The target is barstar, the inhibitor of the ribonuclease barnase, from Actinomadura luteofluorescens.

Target sequence: MTSLPPWLTLTSDPVRAAVDGHACRTRAAFFRAAARALGFPDYFGHNWDAFLDCLRDLDRPALTVAHADELLAEEDLRQLAILLEILAEWEVPTTFAAASERMPALRTRLAAALP

Starting minibinder sequence: MTIFERIDARLREVRERYGERADELERRVHNITRDFKNYYAQNGPPSEEQEQPVYERIMRIIREEEEELRRAAA

Predicted starting complex, target first:
Amino acid sequence: MTSLPPWLTLTSDPVRAAVDGHACRTRAAFFRAAARALGFPDYFGHNWDAFLDCLRDLDRPALTVAHADELLAEEDLRQLAILLEILAEWEVPTTFAAASERMPALRTRLAAALP
Amino acid sequence: MTIFERIDARLREVRERYGERADELERRVHNITRDFKNYYAQNGPPSEEQEQPVYERIMRIIREEEEELRRAAA
């Protein structure tokens, strides 16, 4: 049984989310939503290196994702793994929310994407 | 002297001191300047007010990474 990393919280409770996983099934959609939610500069390049760099510029960033079971679901699993590595490296407090009935799917994806 | 010439001059100072250990810093800074230039190539030239924040961001990154390099060498 693998415990979640300390920076990541899963919940079935309602959340006020900055990122909607249902709207962010692709990498491109995620970058647009994250840039808006976190206030990245207009010239943000929509790639993982730029995402990490912009995230590191923020004062105590945090991320809340609704419908987290759908986040990047149209992408190769490696894209979710890269996101999780970035969040872990910077220890960004992150909440993944999903309905109770979707939580097993979310946990399965996380188990496969987390190191 | 443009902000990019000033940035490049600063990166050369760091490379002179730390050699290839400056590679990651240079890559990171050049990714930011490339993104900035690409964006404004499509959206019209930036004003001085638009350039100042990216300059300050980059100089902070360089200062912080140079301090990391200095501590690792100590």

All structures and binding outcomes here are predictions from modelled complexes, not measurements.

The first variant puts glutamine in place of Arg28, in the binder's second helix. Predicted binding is much weaker. The arginine lies against the target's Asp53 and Arg56 and forms a salt bridge with Asp53, whereas the variant cannot be placed reliably on the target. The positive charge probably matters, even with the like charge of Arg56 nearby.

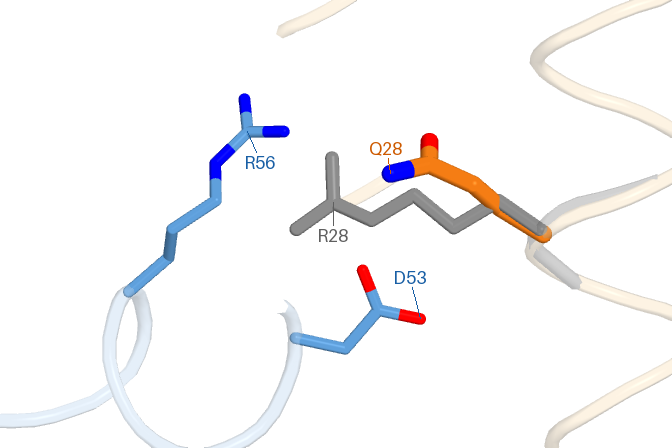
Glutamine in place of Arg28 near target Asp53 and Arg56, overlaid on the earlier pose, with the old side chain gray, the new one orange and target residues blue. Dashes in these pictures mark polar contacts in a single prediction; the text follows the consensus of the predictions, so the two can differ.

With leucine in place of Arg57, in the binder's third helix, the design badly underperforms the starting sequence in silico. Arg57 hydrogen-bonds to the target's Tyr43 and rests against its Asp57, forming a salt bridge. Leucine can supply neither polar interaction, which may be why no dependable binding mode emerges.

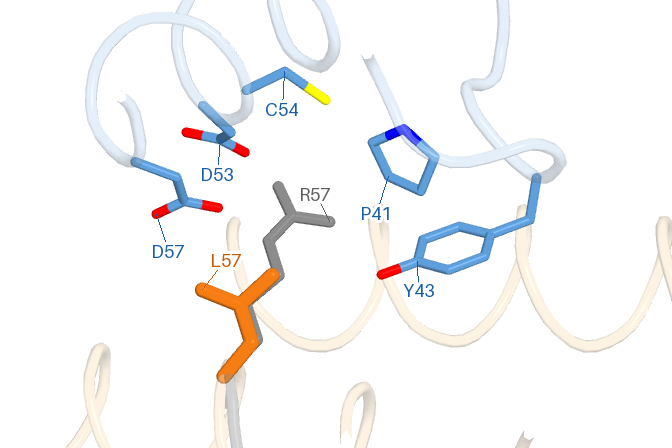
Leucine in place of Arg57, overlaid on the earlier pose, with target Pro41, Tyr43, Asp53, Cys54 and Asp57.

Alanine in place of Gln50, also in the third helix, weakens predicted binding. Neither side chain keeps in touch with the target, so the contacts do not explain the loss.

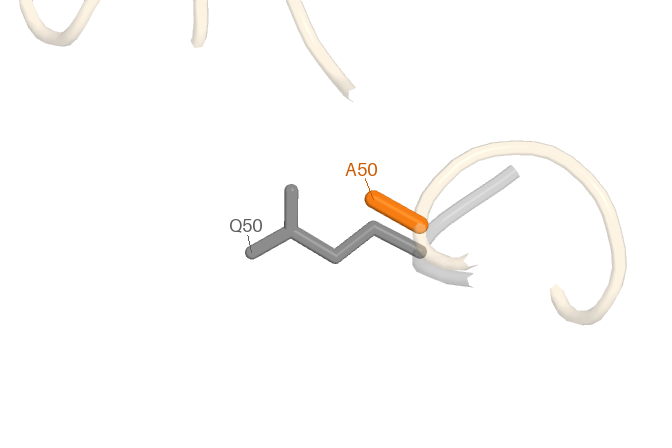
Alanine in place of Gln50, with no target residue close enough to draw.

Phenylalanine in place of Glu65, farther along that helix, leaves predicted binding about the same. Neither residue makes a lasting contact with the target. The binder's Arg28 gains a salt bridge to the target's Asp57, but with no evident benefit, and the starting design remains the current lead.

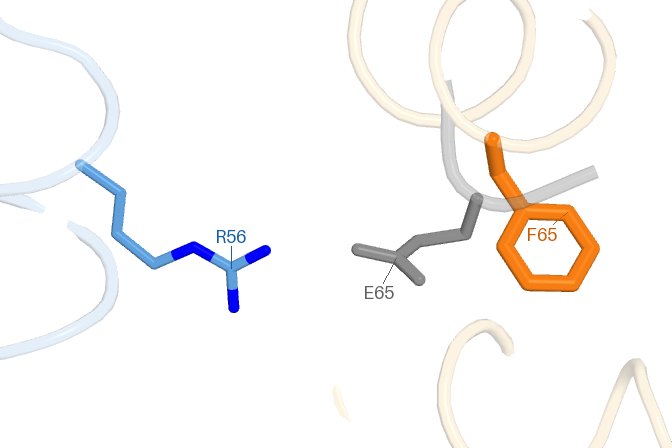
Phenylalanine in place of Glu65, with target Arg56.

The next variant has glutamine in place of Arg60, in the third helix, and its predicted binding is far weaker. Arg60 forms a salt bridge with the target's Asp57; without it, the model settles on no convincing complex. A neutral polar group appears to be a poor substitute for a positive charge beside this carboxylate.

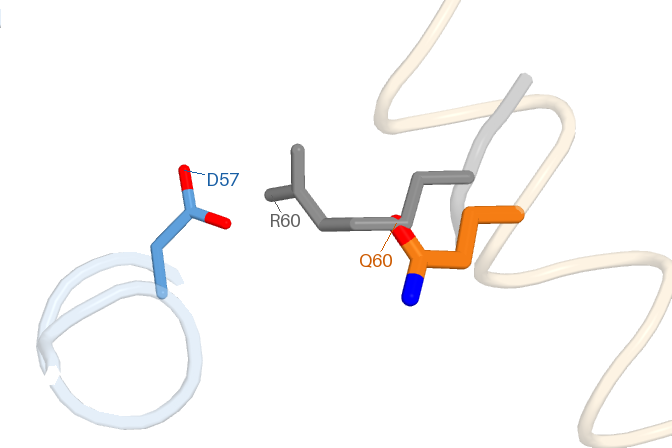
Glutamine in place of Arg60, with target Asp57.

Alanine in place of Arg28 underperforms the current lead by a wide margin in silico. A methyl group can neither pair with the target's Asp53 nor reach along Arg56, and the binder's placement becomes uncertain. As with glutamine, the likely cause is the loss of a long, positive side chain.

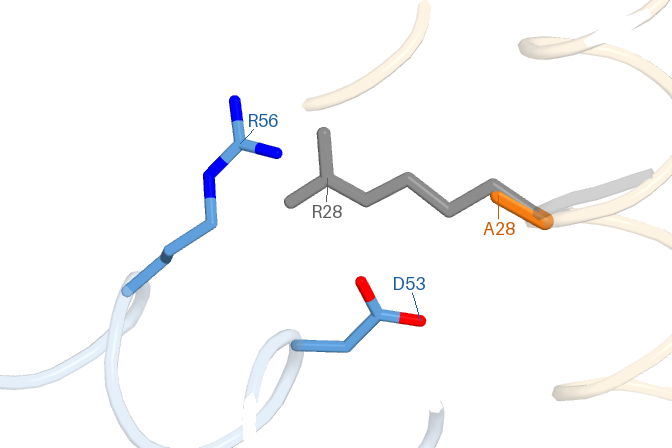
Alanine in place of Arg28, overlaid on the earlier pose, with target Asp53 and Arg56.

Arginine in place of Asn31, in the second helix, strengthens predicted binding. The asparagine only grazes the target's Asp49, while the arginine forms a salt bridge with Asp53. The binder's Arg28 switches its salt bridge from Asp53 to Asp57, and its Asp35 stops packing against the target's Gly45. An additional positive charge plausibly lets the binder engage this acidic helix more fully. This variant becomes the current lead.

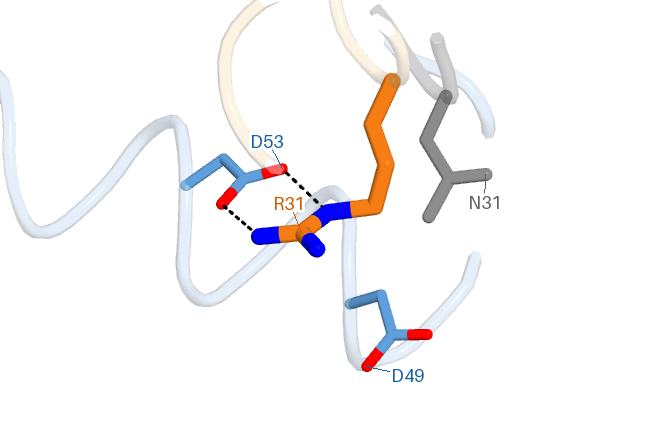
Arginine in place of Asn31, with target Asp49 and Asp53.

With tryptophan in place of Tyr39, in the second helix, predicted binding is weaker. Both rings lie against Asp42 and Tyr43 in a target loop, so no lost partner accounts for the result. The larger indole may simply fit this surface less well than tyrosine does.

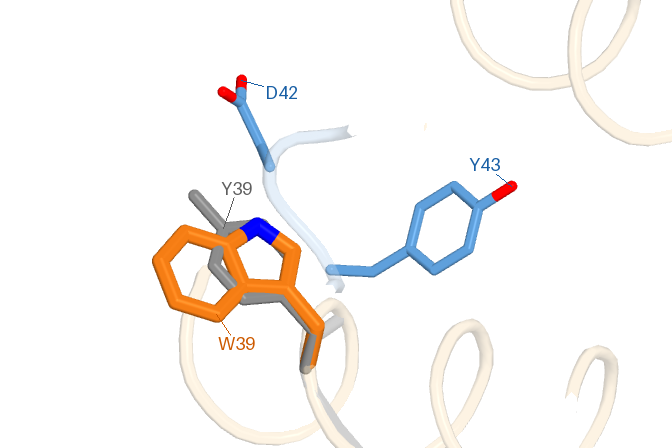
Tryptophan in place of Tyr39, with target Asp42 and Tyr43.

Glutamate in place of Arg28 causes a steep fall in predicted binding. In the current lead, the arginine lies along the target's Arg56 and pairs with Asp57; the variant has no well-defined position on the target. Glutamate might seem a good partner for Arg56, but the neighbouring Asp53 and Asp57 probably make a positive charge the better match.

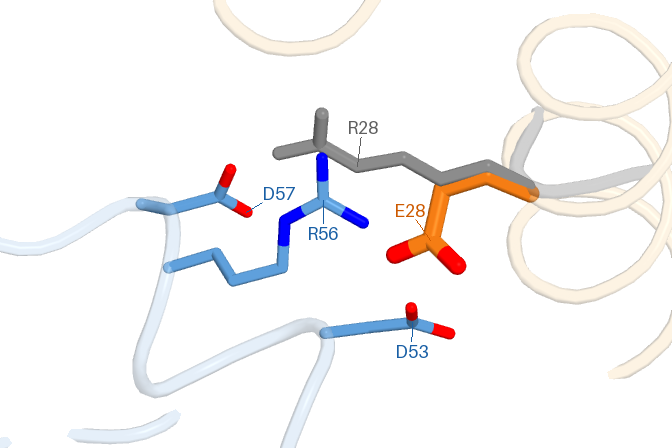
Glutamate in place of Arg28, overlaid on the earlier pose, with target Asp53, Arg56 and Asp57.

A variant with alanine in place of Phe36, in the second helix, greatly underperforms in silico. Alanine still touches the target's Tyr43, as phenylalanine does, and the binder's Ile32 now packs there too. These aliphatic contacts apparently cannot replace the broad surface that an aromatic ring offers the tyrosine.

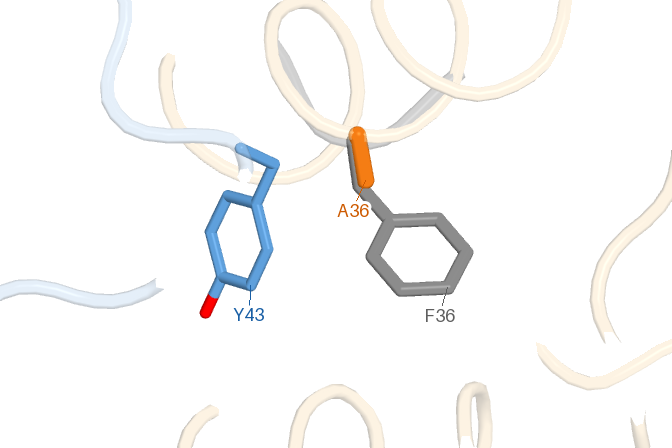
Alanine in place of Phe36, with target Tyr43.

Alanine in place of Tyr39 makes predicted binding much weaker. The ring that covers the target's Asp42 and Tyr43 is gone, and the modelled complex becomes unreliable. Together with the tryptophan variant, this suggests that the site needs a ring of suitable size, with too little bulk costing more than too much.

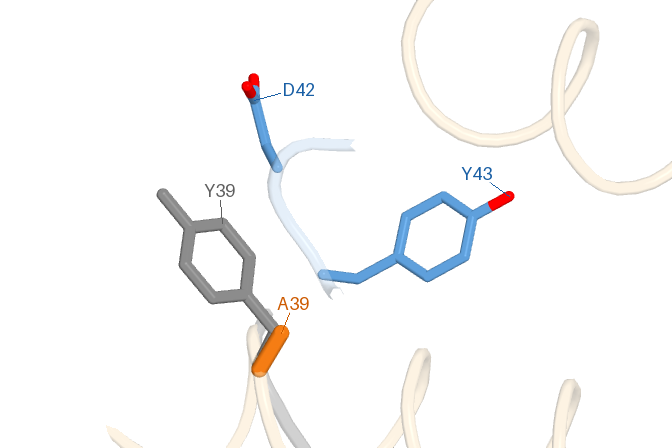
Alanine in place of Tyr39, with target Asp42 and Tyr43.

Glutamate in place of Met59, in the third helix, performs on a par with the current lead in silico. Neither residue holds a contact with the target, which may be why such a large change in chemistry is tolerated. The edit is not kept.

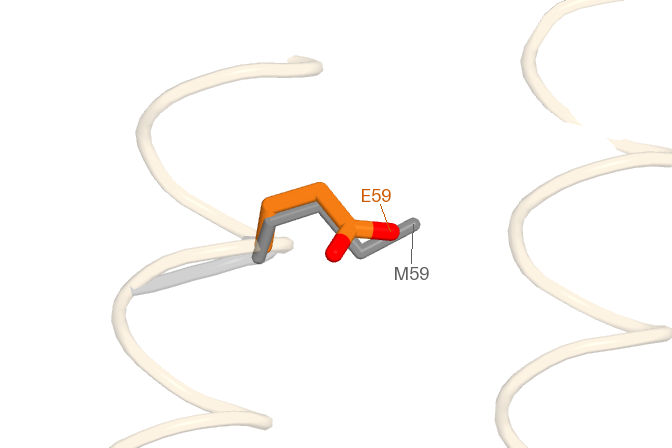
Glutamate in place of Met59, with no target residue close enough to draw.

With glutamate in place of Pro53, in the third helix, the design outperforms the current lead in silico. Neither residue contacts the target consistently, but the binder's Glu24 gains a salt bridge with the target's Arg56. The benefit may be indirect: proline lacks the amide hydrogen used in helical hydrogen bonding, so replacing it could steady the helix or adjust how the binder sits. The edit is carried forward alongside Arg31.

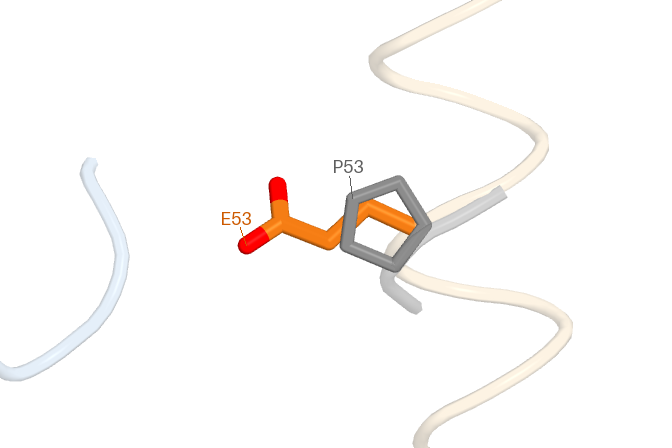
Glutamate in place of Pro53, with no target residue close enough to draw.

Glutamate in place of Asp35, in the second helix, makes little difference to predicted binding. The aspartate only brushes the target's Tyr43, Gly45 and Ala50. The longer glutamate packs against Gly45 but also brings its negative charge near the target's Asp53, and the two effects may cancel. The current lead keeps Asp35.

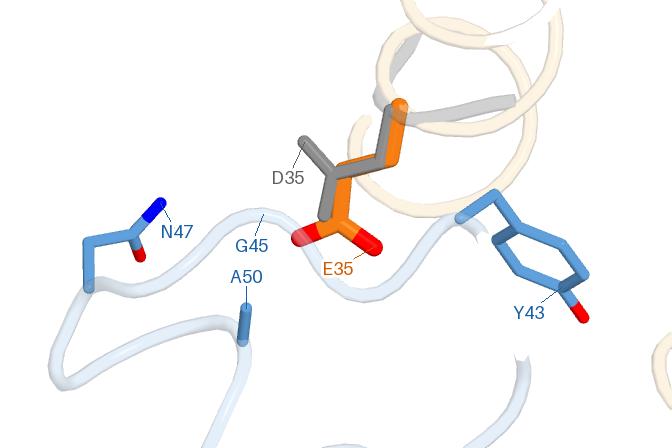
Glutamate in place of Asp35, with target Tyr43, Gly45, Asn47 and Ala50.

Predicted binding is far weaker with aspartate in place of Arg28. In the current lead, the arginine still rests on the target's Arg56, though it no longer holds a steady salt bridge. The aspartate variant yields no trustworthy arrangement of the two proteins. All the replacements tried here shorten the side chain and remove its positive charge, so both reach and general attraction to the acidic surface may contribute.

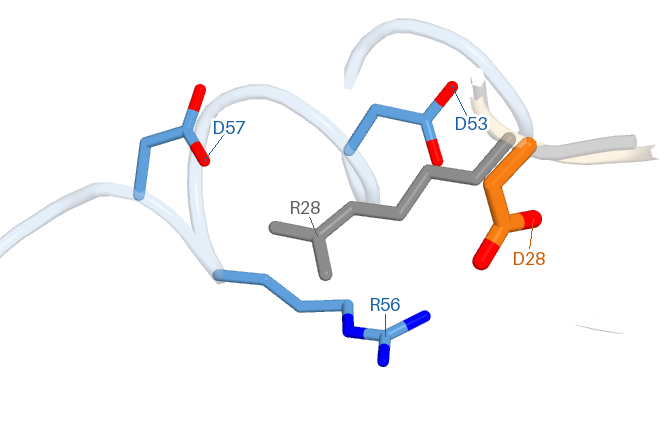
Aspartate in place of Arg28, overlaid on the earlier pose, with target Asp53, Arg56 and Asp57.

Glutamate in place of Asp23, in the second helix, leaves predicted binding essentially unchanged. The edit preserves the charge, and neither side chain engages the target in a sustained way. It is not retained.

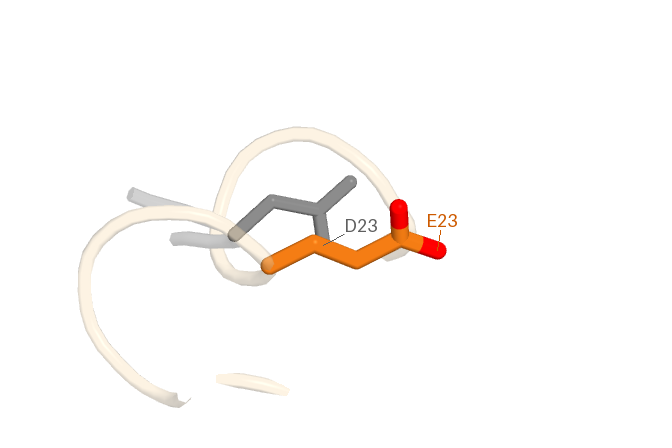
Glutamate in place of Asp23, with no target residue close enough to draw.

Asparagine in place of Ile61, in the third helix, gives stronger predicted binding. Isoleucine presses a nonpolar side chain against the target's Asp57, whereas asparagine forms a hydrogen bond with it. A polar partner probably suits this charged residue better, and the variant becomes the current lead.

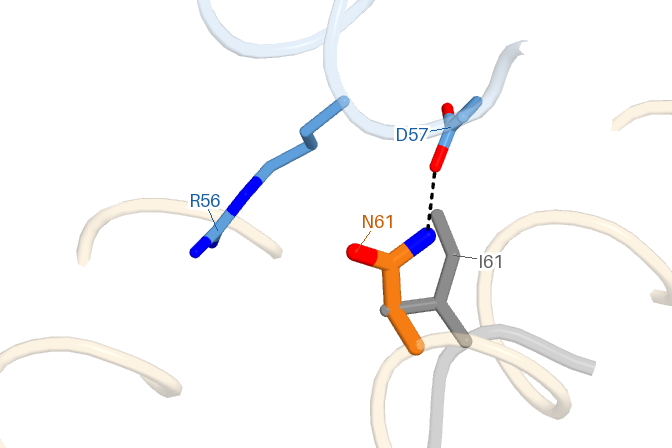
Asparagine in place of Ile61, with target Arg56 and Asp57.

This is the best design overall. It combines arginine in place of Asn31, glutamate in place of Pro53 and asparagine in place of Ile61. It far outperforms the starting design in silico, and its interface is modelled with confidence.

Final minibinder sequence: MTIFERIDARLREVRERYGERADELERRVHRITRDFKNYYAQNGPPSEEQEQEVYERIMRNIREEEEELRRAAA

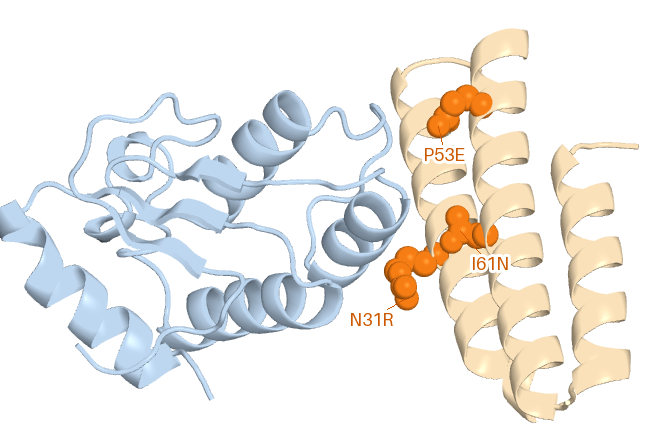
The whole final complex, with the target pale blue, the binder pale orange and the side chains that differ from the start shown as orange spheres.

Against this target, the predictions favor positive and hydrogen-bonding side chains facing the acidic helix that carries Asp49, Asp53 and Asp57. In the final model, the binder's Arg31 packs on Asp49 and pairs with Asp53, its Arg57 pairs with Asp57, and its Asn61 hydrogen-bonds to that same aspartate. Arginine is also favored at binder position 28, beside the target's Arg56. It appears worth keeping at position 60 too, although that residue's early salt bridge is not among the final contacts.

At the target loop containing Asp42 and Tyr43, the predictions favor aromatic packing: phenylalanine at binder position 36 and tyrosine at 39. The binder's Val54 adds nonpolar contact with Tyr43, while its Arg57 and, in the final model, Glu53 hydrogen-bond to it.

The edits to avoid, by these predictions, are neutral or acidic residues in place of Arg28, neutral ones in place of Arg57 or Arg60, alanine in place of either aromatic residue, and tryptophan in place of Tyr39. Binder positions 23, 35, 59 and 65 tolerate the edits tried without gain. Residues with no steady contact can still matter, however, since the predictions prefer glutamine to alanine at position 50 and glutamate to proline at position 53.